# A helical minibinder against an archaeal ClpX-type ZB domain protein

The chemical problem at this site is to cover a long, mixed surface. A target helix interleaves greasy side chains with threonines and charges of both signs, and short strands and loops continue the surface beyond it. A binder has to bury the hydrocarbon without stranding the polar groups.

The target is a ClpX-type ZB domain-containing protein from Archaea: MSGEPSRQEQTLRTIIEGRKMEAYVEYRTRDMQVCWLCGTISYKKTPMKAVGSRLICIDCFRQIREVIETMDQWEAEVQLEREISKKVGEGISL

The starting design is a 72-residue minibinder with two helices: MSEEEREIMPALIILIQISIRIITILIQLIRRRGGGELSRLLRRELRRNIRVYRRAERILMILIRHHRRQNQ

Structure prediction before any mutation:
């Protein structure tokens, strides 16, 4: 009775093999971190910070810090552009 | 690409292939059954293997995109 495995035995063996491989992959990827902005991968040596449900690496935070340090100038440029757009729209209509 | 990433990519590919095979088997078994408890258990296992496939694919795509970015 020990010839070729039955279809049921082959199915069970496939499911068990799948669960073994799943466990291996889960173990090997358990510490994997991916930066949401640049896609850099880290396995714990360079920890990332969470912003909501996403991770961001320190290099991206350095770039964001540079923007924040100039934010007053950026806000002024945005406000000026809005004022120009408003005046152009008023001049065109009527 | 790191040595760890190089080692895990073949395992991800194998897991994707196995999960697709299990999904195919489960769909065939579900089609042979009507309703009842066995059909519910098979559908639960099907849903589980779909999640396994999607996670493995997501990780593999992350690794592929990371490798392409380093080569460009």
């Amino acid at each position: 009775m020990s010839g070729e495995p039955s279809r049921q035995e082959q199915t069970l063996r496939t499911i068990i093999e799948g669960r073994k491989m799943e466990a291996y992959v889960e173990y090997r990827t358990r510490d994997m971190q991916v930066c949401w902005l640049c896609g850099t991968i880290s396995y714990k040596k360079t920890p990332m910070k969470a912003v909501g449900s996403r991770l961001i690496c320190i290099d991206c935070f350095r770039q964001i810090r540079e923007v924040i340090e100039t934010m007053d100038q950026w806000e002024a440029e945005v406000q000026l552009e809005r004022e120009i757009s408003k005046k152009v729209g008023e001049g065109i209509s009527l | 690409m790191s040595e760890e990433e190089r080692e895990i990519m073949p395992a991800l590919i194998i897991l994707i292939q196995i999960s697709i095979r299990i999904i195919t088997i489960l769909i065939q078994l579900i089609r042979r059954r009507g309703g009842g408890e066995l059909s519910r258990l098979l559908r639960r296992e099907l849903r589980r293997n779909i999640r396994v496939y999607r996670r493995a694919e997501r990780i593999l795509m992350i690794l592929i995109r990371h490798h392409r970015r380093q080569n460009q």

All structures and binding outcomes here are computed predictions, and none comes from an experiment. Each trial makes its replacements in the parent, the best design up to that point, and is compared with it.

## Along the target helix

Trial 1 is A11E/E45R. Binder Ala11 rests against target Tyr24, and binder Glu45 forms a salt bridge with target Arg19. Against the parent, the variant loses heavily on predicted affinity. Glu11 pairs with target Arg28, while Arg45 reaches target Glu22, Arg19 and the Ile15 backbone. However, binder Ile8 and Leu12 both leave target Val25. The new salt bridges probably cannot repay the disturbed hydrophobic packing, though either replacement could be responsible.

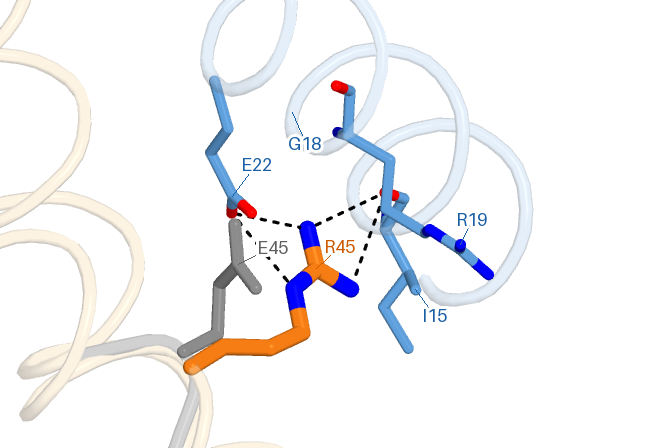
E45R near target Ile15, Arg19 and Glu22, with the old binder laid onto the new pose and the old side chain gray, the new one orange and target residues blue. Here and below, any dashes link polar atoms that lie close in one sampled model; the text follows the consensus of the predictions, so the two can differ.

Trial 2 is E4I/R48D. Binder Glu4 grazes target Arg28 and Tyr43, while binder Arg48 pairs with target Glu22 and lies near Arg19. The change is a large loss for predicted binding. The variant cannot be placed reliably, so its contacts are unknown. A short acid facing Glu22 is a plausible liability.

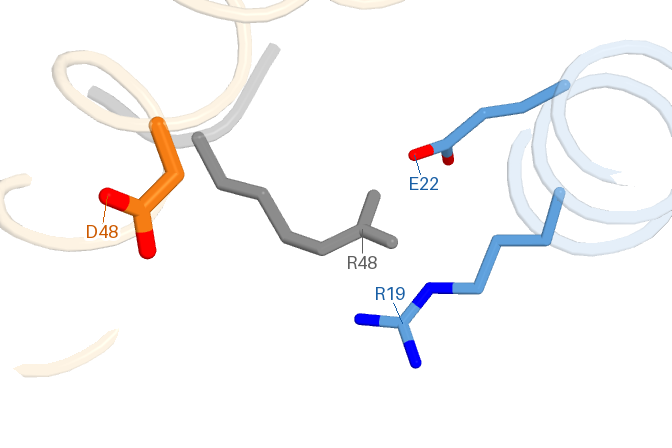
R48D near target Arg19 and Glu22, with the variant laid onto the parent's pose.

Trial 3 is L12Y/R69V. Binder Leu12 lies against target Val25, and binder Arg69 hydrogen-bonds to the backbone of target Cys38. Modelled in complex, the variant seems no different as a binder. Tyr12 keeps Val25 and adds a hydrogen bond to target Thr29, which binder Arg55 and Ile59 now leave. Val69 makes no lasting contact. Gains and losses may cancel.

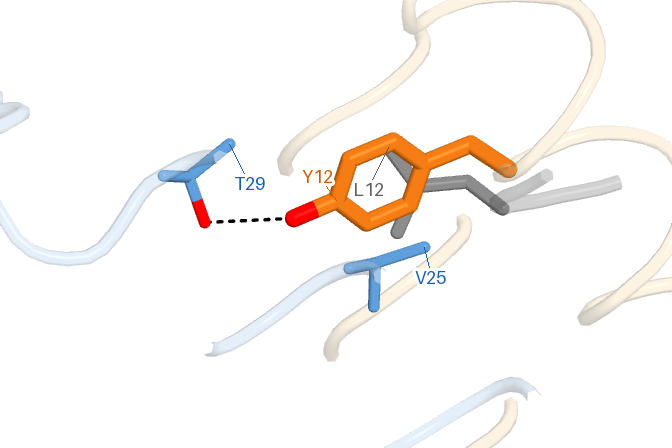
L12Y with target Val25 and Thr29.

Trial 4 is E45K/L63M. Binder Glu45 pairs with target Arg19, and binder Leu63 skims target Met32, Ile41 and Tyr43. Put simply, the binder is predicted to stick much less tightly. Met63 remains peripheral, but Lys45 sets a positive charge beside Arg19, and binder Ile8 slips off target Tyr24 and Val25. Both variants with a base at binder position 45 fare badly, which suggests that the acid matters, although neither isolates it.

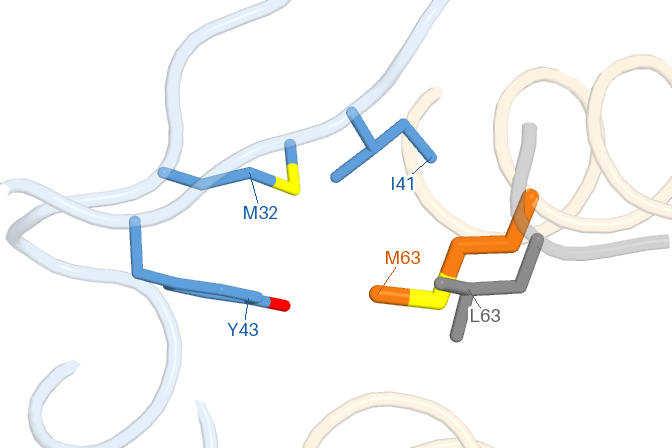
L63M with target Met32, Ile41 and Tyr43.

Trial 5 is R48Y/L63V. Binder Arg48 bridges to target Glu22 near Arg19, and binder Leu63 only brushes the region around target Ile41. The variant ties with the parent on predicted affinity. Tyr48 lies against Glu22 and hydrogen-bonds to it, while Val63 stays marginal. The salt bridge thus looks dispensable, perhaps because tyrosine still engages Glu22 and brings no charge near Arg19.

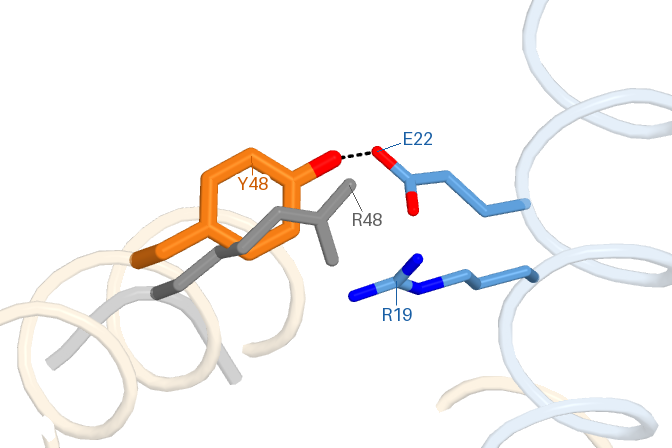
R48Y with target Arg19 and Glu22.

## The two ends of the site

Trial 6 is E5L/I62L. Binder Glu5 lightly touches target Ile41 and Tyr43, and binder Ile62 nestles among target Met32, Val34 and Ile41. The pair is a large loss for computed binding, and no dependable complex emerges. Leucine branches farther from the backbone than isoleucine and may fit this patch poorly, but losing the polar side chain at position 5 could matter as much.

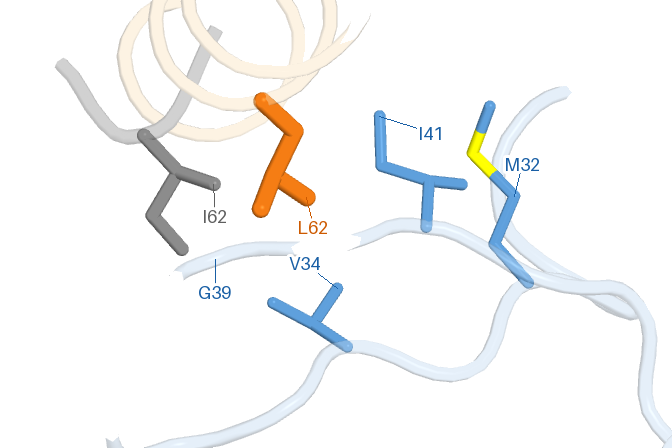
I62L with target Met32, Val34, Gly39 and Ile41.

Trial 7 is R32G/R48Q. Binder Arg32 sits near the like charge of target Arg7, and binder Arg48 pairs with target Glu22. In the model, the variant appears to be a much weaker binder, with an uncertain position on the target. Glycine may loosen the end of the first helix, and glutamine may engage Glu22 less well than the larger arginine or tyrosine.

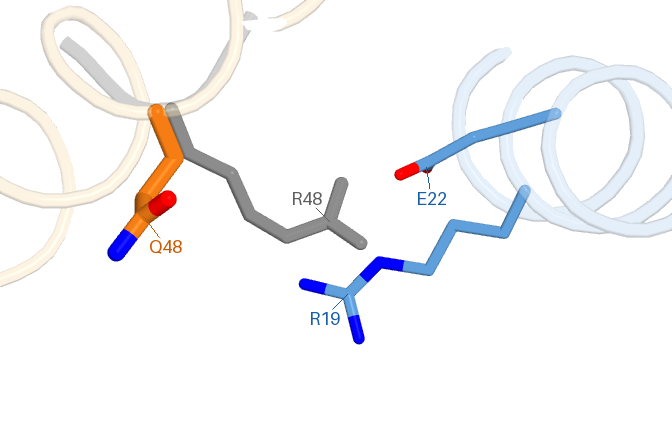
R48Q near target Arg19 and Glu22, with the variant superposed on the parent's pose.

Trial 8 is I25Q/L63I. Binder Ile25 hardly reaches target Thr11, and binder Leu63 skims target Met32, Ile41 and Tyr43. The replacements make the binder stick more tightly in the prediction, and this variant becomes the parent. Gln25 settles against Thr11 and hydrogen-bonds to target Thr14, while Ile63 stays at the fringe. Binder Leu26 also meets Thr11, and binder Glu5 gains a hydrogen bond to Tyr43. An amide plausibly suits these threonine hydroxyls better than a hydrocarbon does, though the credit belongs to the pair.

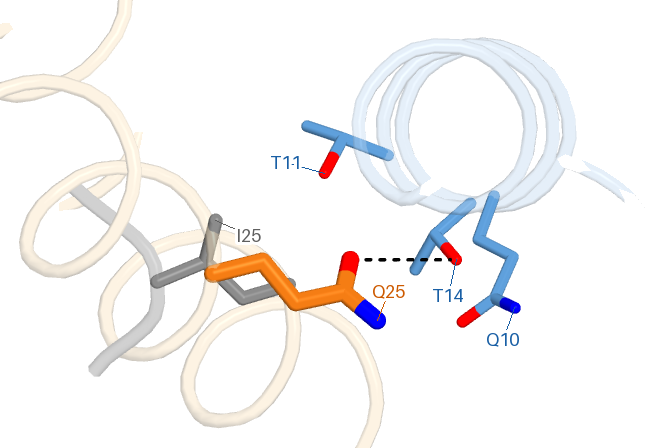
I25Q with target Gln10, Thr11 and Thr14.

## Around target Tyr43 and Ile41

Trial 9 is E4R/H66E. In this parent, binder Glu4 pairs with target Arg28 and leans on Tyr43, and binder His66 covers target Thr40 and Ile41. On predicted affinity, the variant draws level with the parent. Arg4 keeps Tyr43, pairs with target Asp31 and hydrogen-bonds to the Arg28 backbone, at the price of a nearby like charge. Glu66 retains only Ile41. With both charges available on the target, position 4 may simply swap partners.

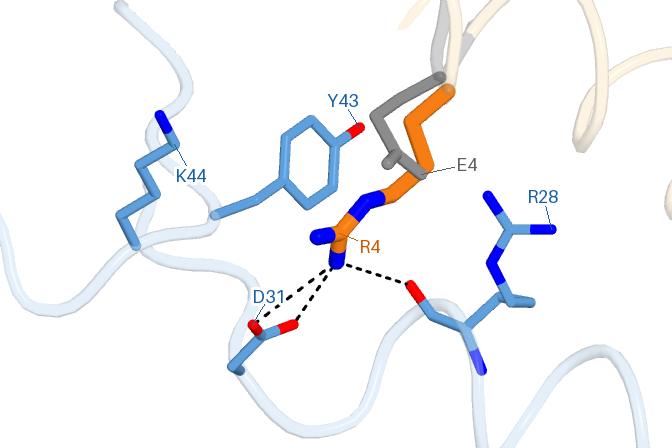
E4R with target Arg28, Asp31, Tyr43 and Lys44.

Trial 10 is E5N/H66E. Binder Glu5 touches and hydrogen-bonds to target Tyr43, and binder His66 lies over target Thr40 and Ile41. The combination is a gain for predicted binding and becomes the parent. Asn5 preserves both interactions with Tyr43. Glu66 keeps Thr40 and Ile41 and adds a hydrogen bond to the Ile41 backbone, where a carboxylate can accept from the amide NH. That bond may help, but it is absent when H66E accompanies E4R, so the benefit may depend on Asn5.

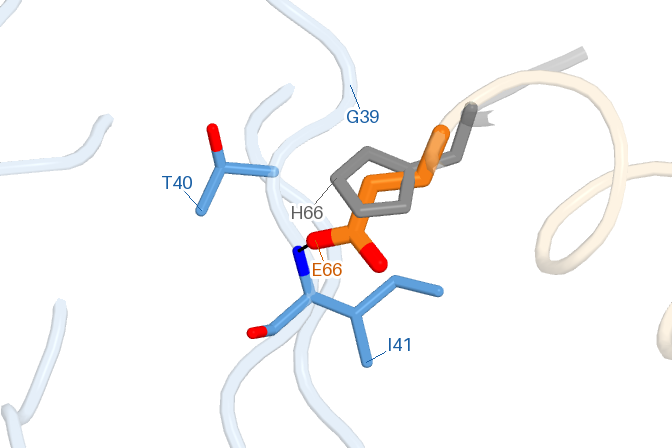
H66E with target Gly39, Thr40 and Ile41.

Trial 11 is E4V/L12Q. Binder Glu4 rests on target Tyr43, and binder Leu12 now just grazes target Val25. Modelled with the target, the variant seems a weaker binder. Val4 still meets Tyr43 and Gln12 lies against Val25, but binder Ile8 shifts from Val25 to Thr29. The same shift occurs in tied variants, so the contacts do not explain the loss well.

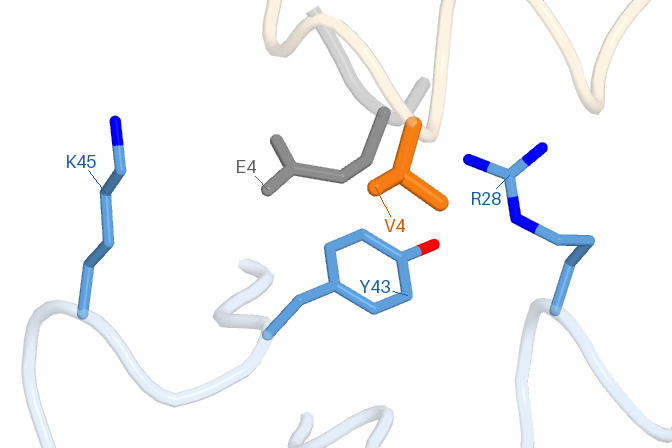
E4V with target Arg28, Tyr43 and Lys45.

Trial 12 is N5L/R69S. Binder Asn5 hydrogen-bonds to target Tyr43, and binder Arg69 to target Thr40 and the Cys38 backbone. In short, the binder is expected to hold less tightly. Leu5 touches target Ile41 and Tyr43 but cannot hydrogen-bond through its side chain, and Ser69 makes no stable contact. Binder Ile63 leaves Ile41, and binder Glu66 loses its backbone bond. The polar network at this end seems to unravel. R69V is tolerated in trial 3 and E5L features in another loss, so suspicion leans toward Leu5.

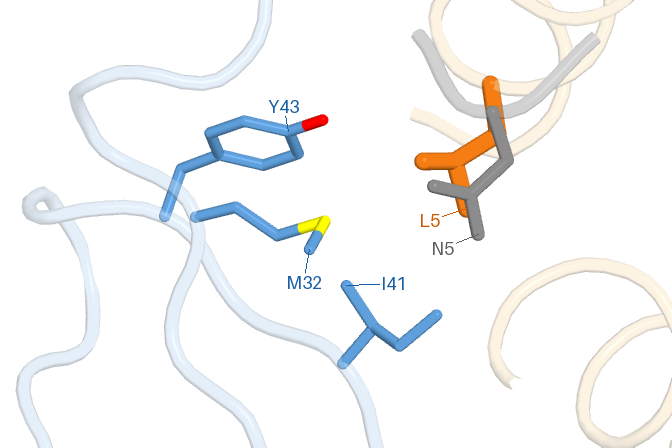
N5L with target Met32, Ile41 and Tyr43.

Trial 13 is E4R/I27L. Binder Glu4 contacts target Tyr43, and binder Ile27 has no regular partner on the target. The variant matches the parent on computed affinity. Arg4 lies along target Arg28 and Tyr43 and pairs with Asp31, while Leu27 stays out of the interface. Attraction to Asp31 may be offset by repulsion from Arg28.

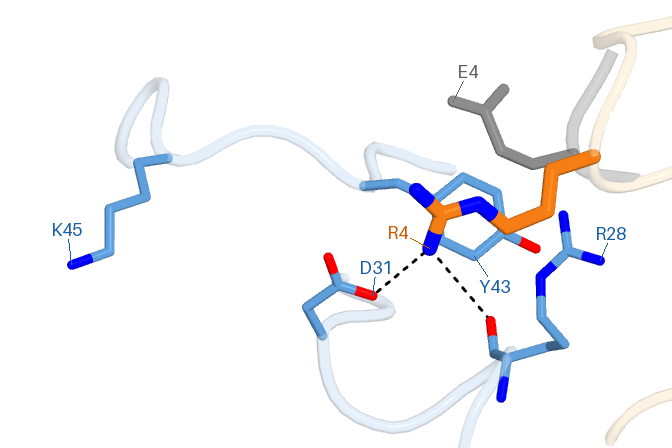
E4R with target Arg28, Asp31, Tyr43 and Lys45.

## Target Arg7 and the rim

Trial 14 is R32E/L41I. Binder Arg32 lies against target Arg7 despite their shared charge, and binder Leu41 is clear of the target. The change is predicted to be binding-neutral. Glu32 forms a salt bridge with Arg7, and the binder's Ile41 remains uninvolved. Water probably screens charges at this edge, leaving little to gain from pairing them.

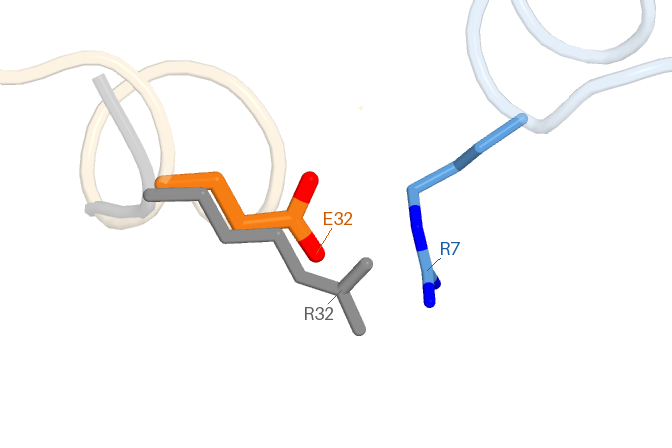
R32E with target Arg7.

Trial 15 is E3R/E4R. Binder Glu3 has no settled contact, and binder Glu4 touches target Tyr43. In the modelled complex, the variant looks like an equivalent binder. Arg3 finds no partner, and Arg4 again pairs with target Asp31 beside Arg28. This end of the helix apparently tolerates either charge.

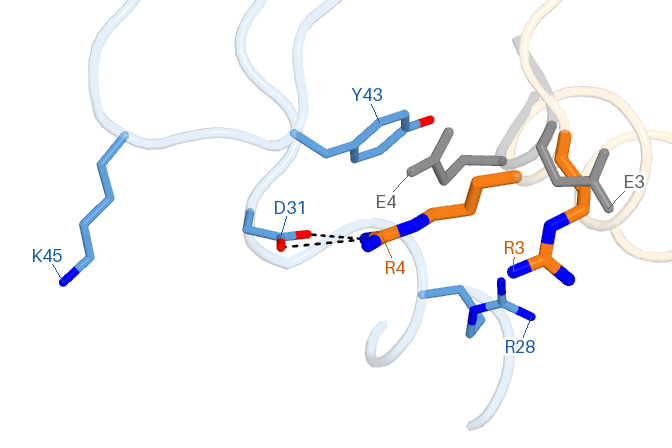
E3R/E4R with target Arg28, Asp31, Tyr43 and Lys45.

Trial 16 is R32E/R68I. Binder Arg32 touches target Arg7, and binder Arg68 lies outside the interface. Put simply, the binder is predicted to stick just as before. Glu32 again bridges to Arg7 and Ile68 engages nothing, which supports the idea that this charge pair is worth little.

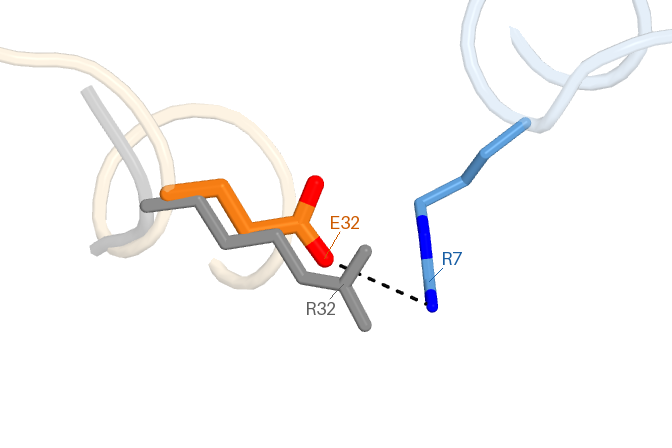
R32E beside target Arg7.

Trial 17 is R32E/I59L. Binder Arg32 neighbours target Arg7, and binder Ile59 rests against target Met32. Against the parent, the variant ties on predicted affinity. Glu32 pairs with Arg7, and Leu59 keeps Met32, whose flexible side chain can probably accommodate either isomer.

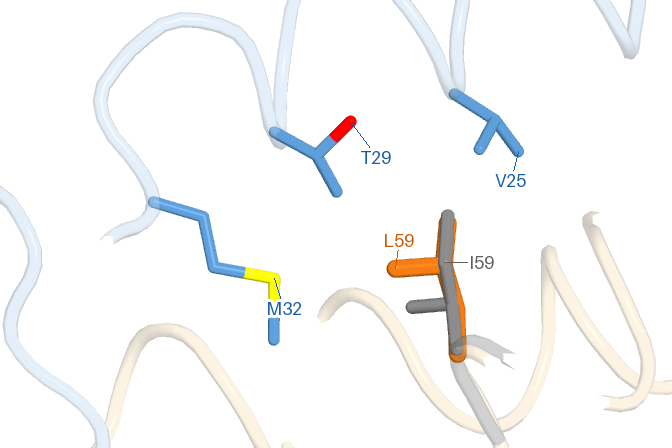
I59L with target Val25, Thr29 and Met32.

## The whole interface

The best design comes from trial 10 and carries E5N/I25Q/L63I/H66E. It is predicted to bind better than the starting design, with a confidently modelled interface.

Its sequence is: MSEENREIMPALIILIQISIRIITQLIQLIRRRGGGELSRLLRRELRRNIRVYRRAERILMIIIREHRRQNQ

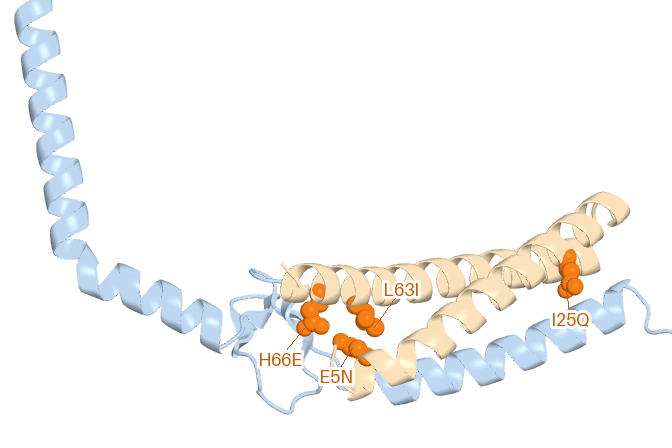
The final complex, with the target pale blue, the binder pale orange and the side chains that differ from the start as orange spheres.

The predictions favor a hydrophobic centre flanked by well-placed polar groups. Binder Ile8, Ala11, Ile14 and Leu15 cover target Met21, Tyr24 and Val25, and binder Ile22 meets target Thr14 and Ile15. On the second helix, binder Ile59, Ile62 and Ile63 cover target Met32, Val34 and Ile41. Of these positions, 11, 59, 62 and 63 are the only ones varied. Leucine is tolerated at 59, whereas alanine at 11 and isoleucine at 62 are the safer choices.

Among polar groups, the predictions favor binder Gln25 beside target Thr11 and Thr14, Asn5 at target Tyr43, and Glu66 at the backbone of target Ile41. They also favor keeping an acid at binder position 45 for target Arg19, and arginine or tyrosine at 48 for target Glu22. Binder Glu7 pairs with target Arg28 but is untested. Reversing the charge at binder position 4 or 32 brings no predicted gain.

The replacements to avoid, each judged only alongside another, are chiefly a base at binder position 45, an acid at 11, leucine at 5 or 62, aspartate or glutamine at 48, and glycine at 32. Aliphatic side chains at 4 and glutamine at 12 also appear only in variants predicted to bind more weakly.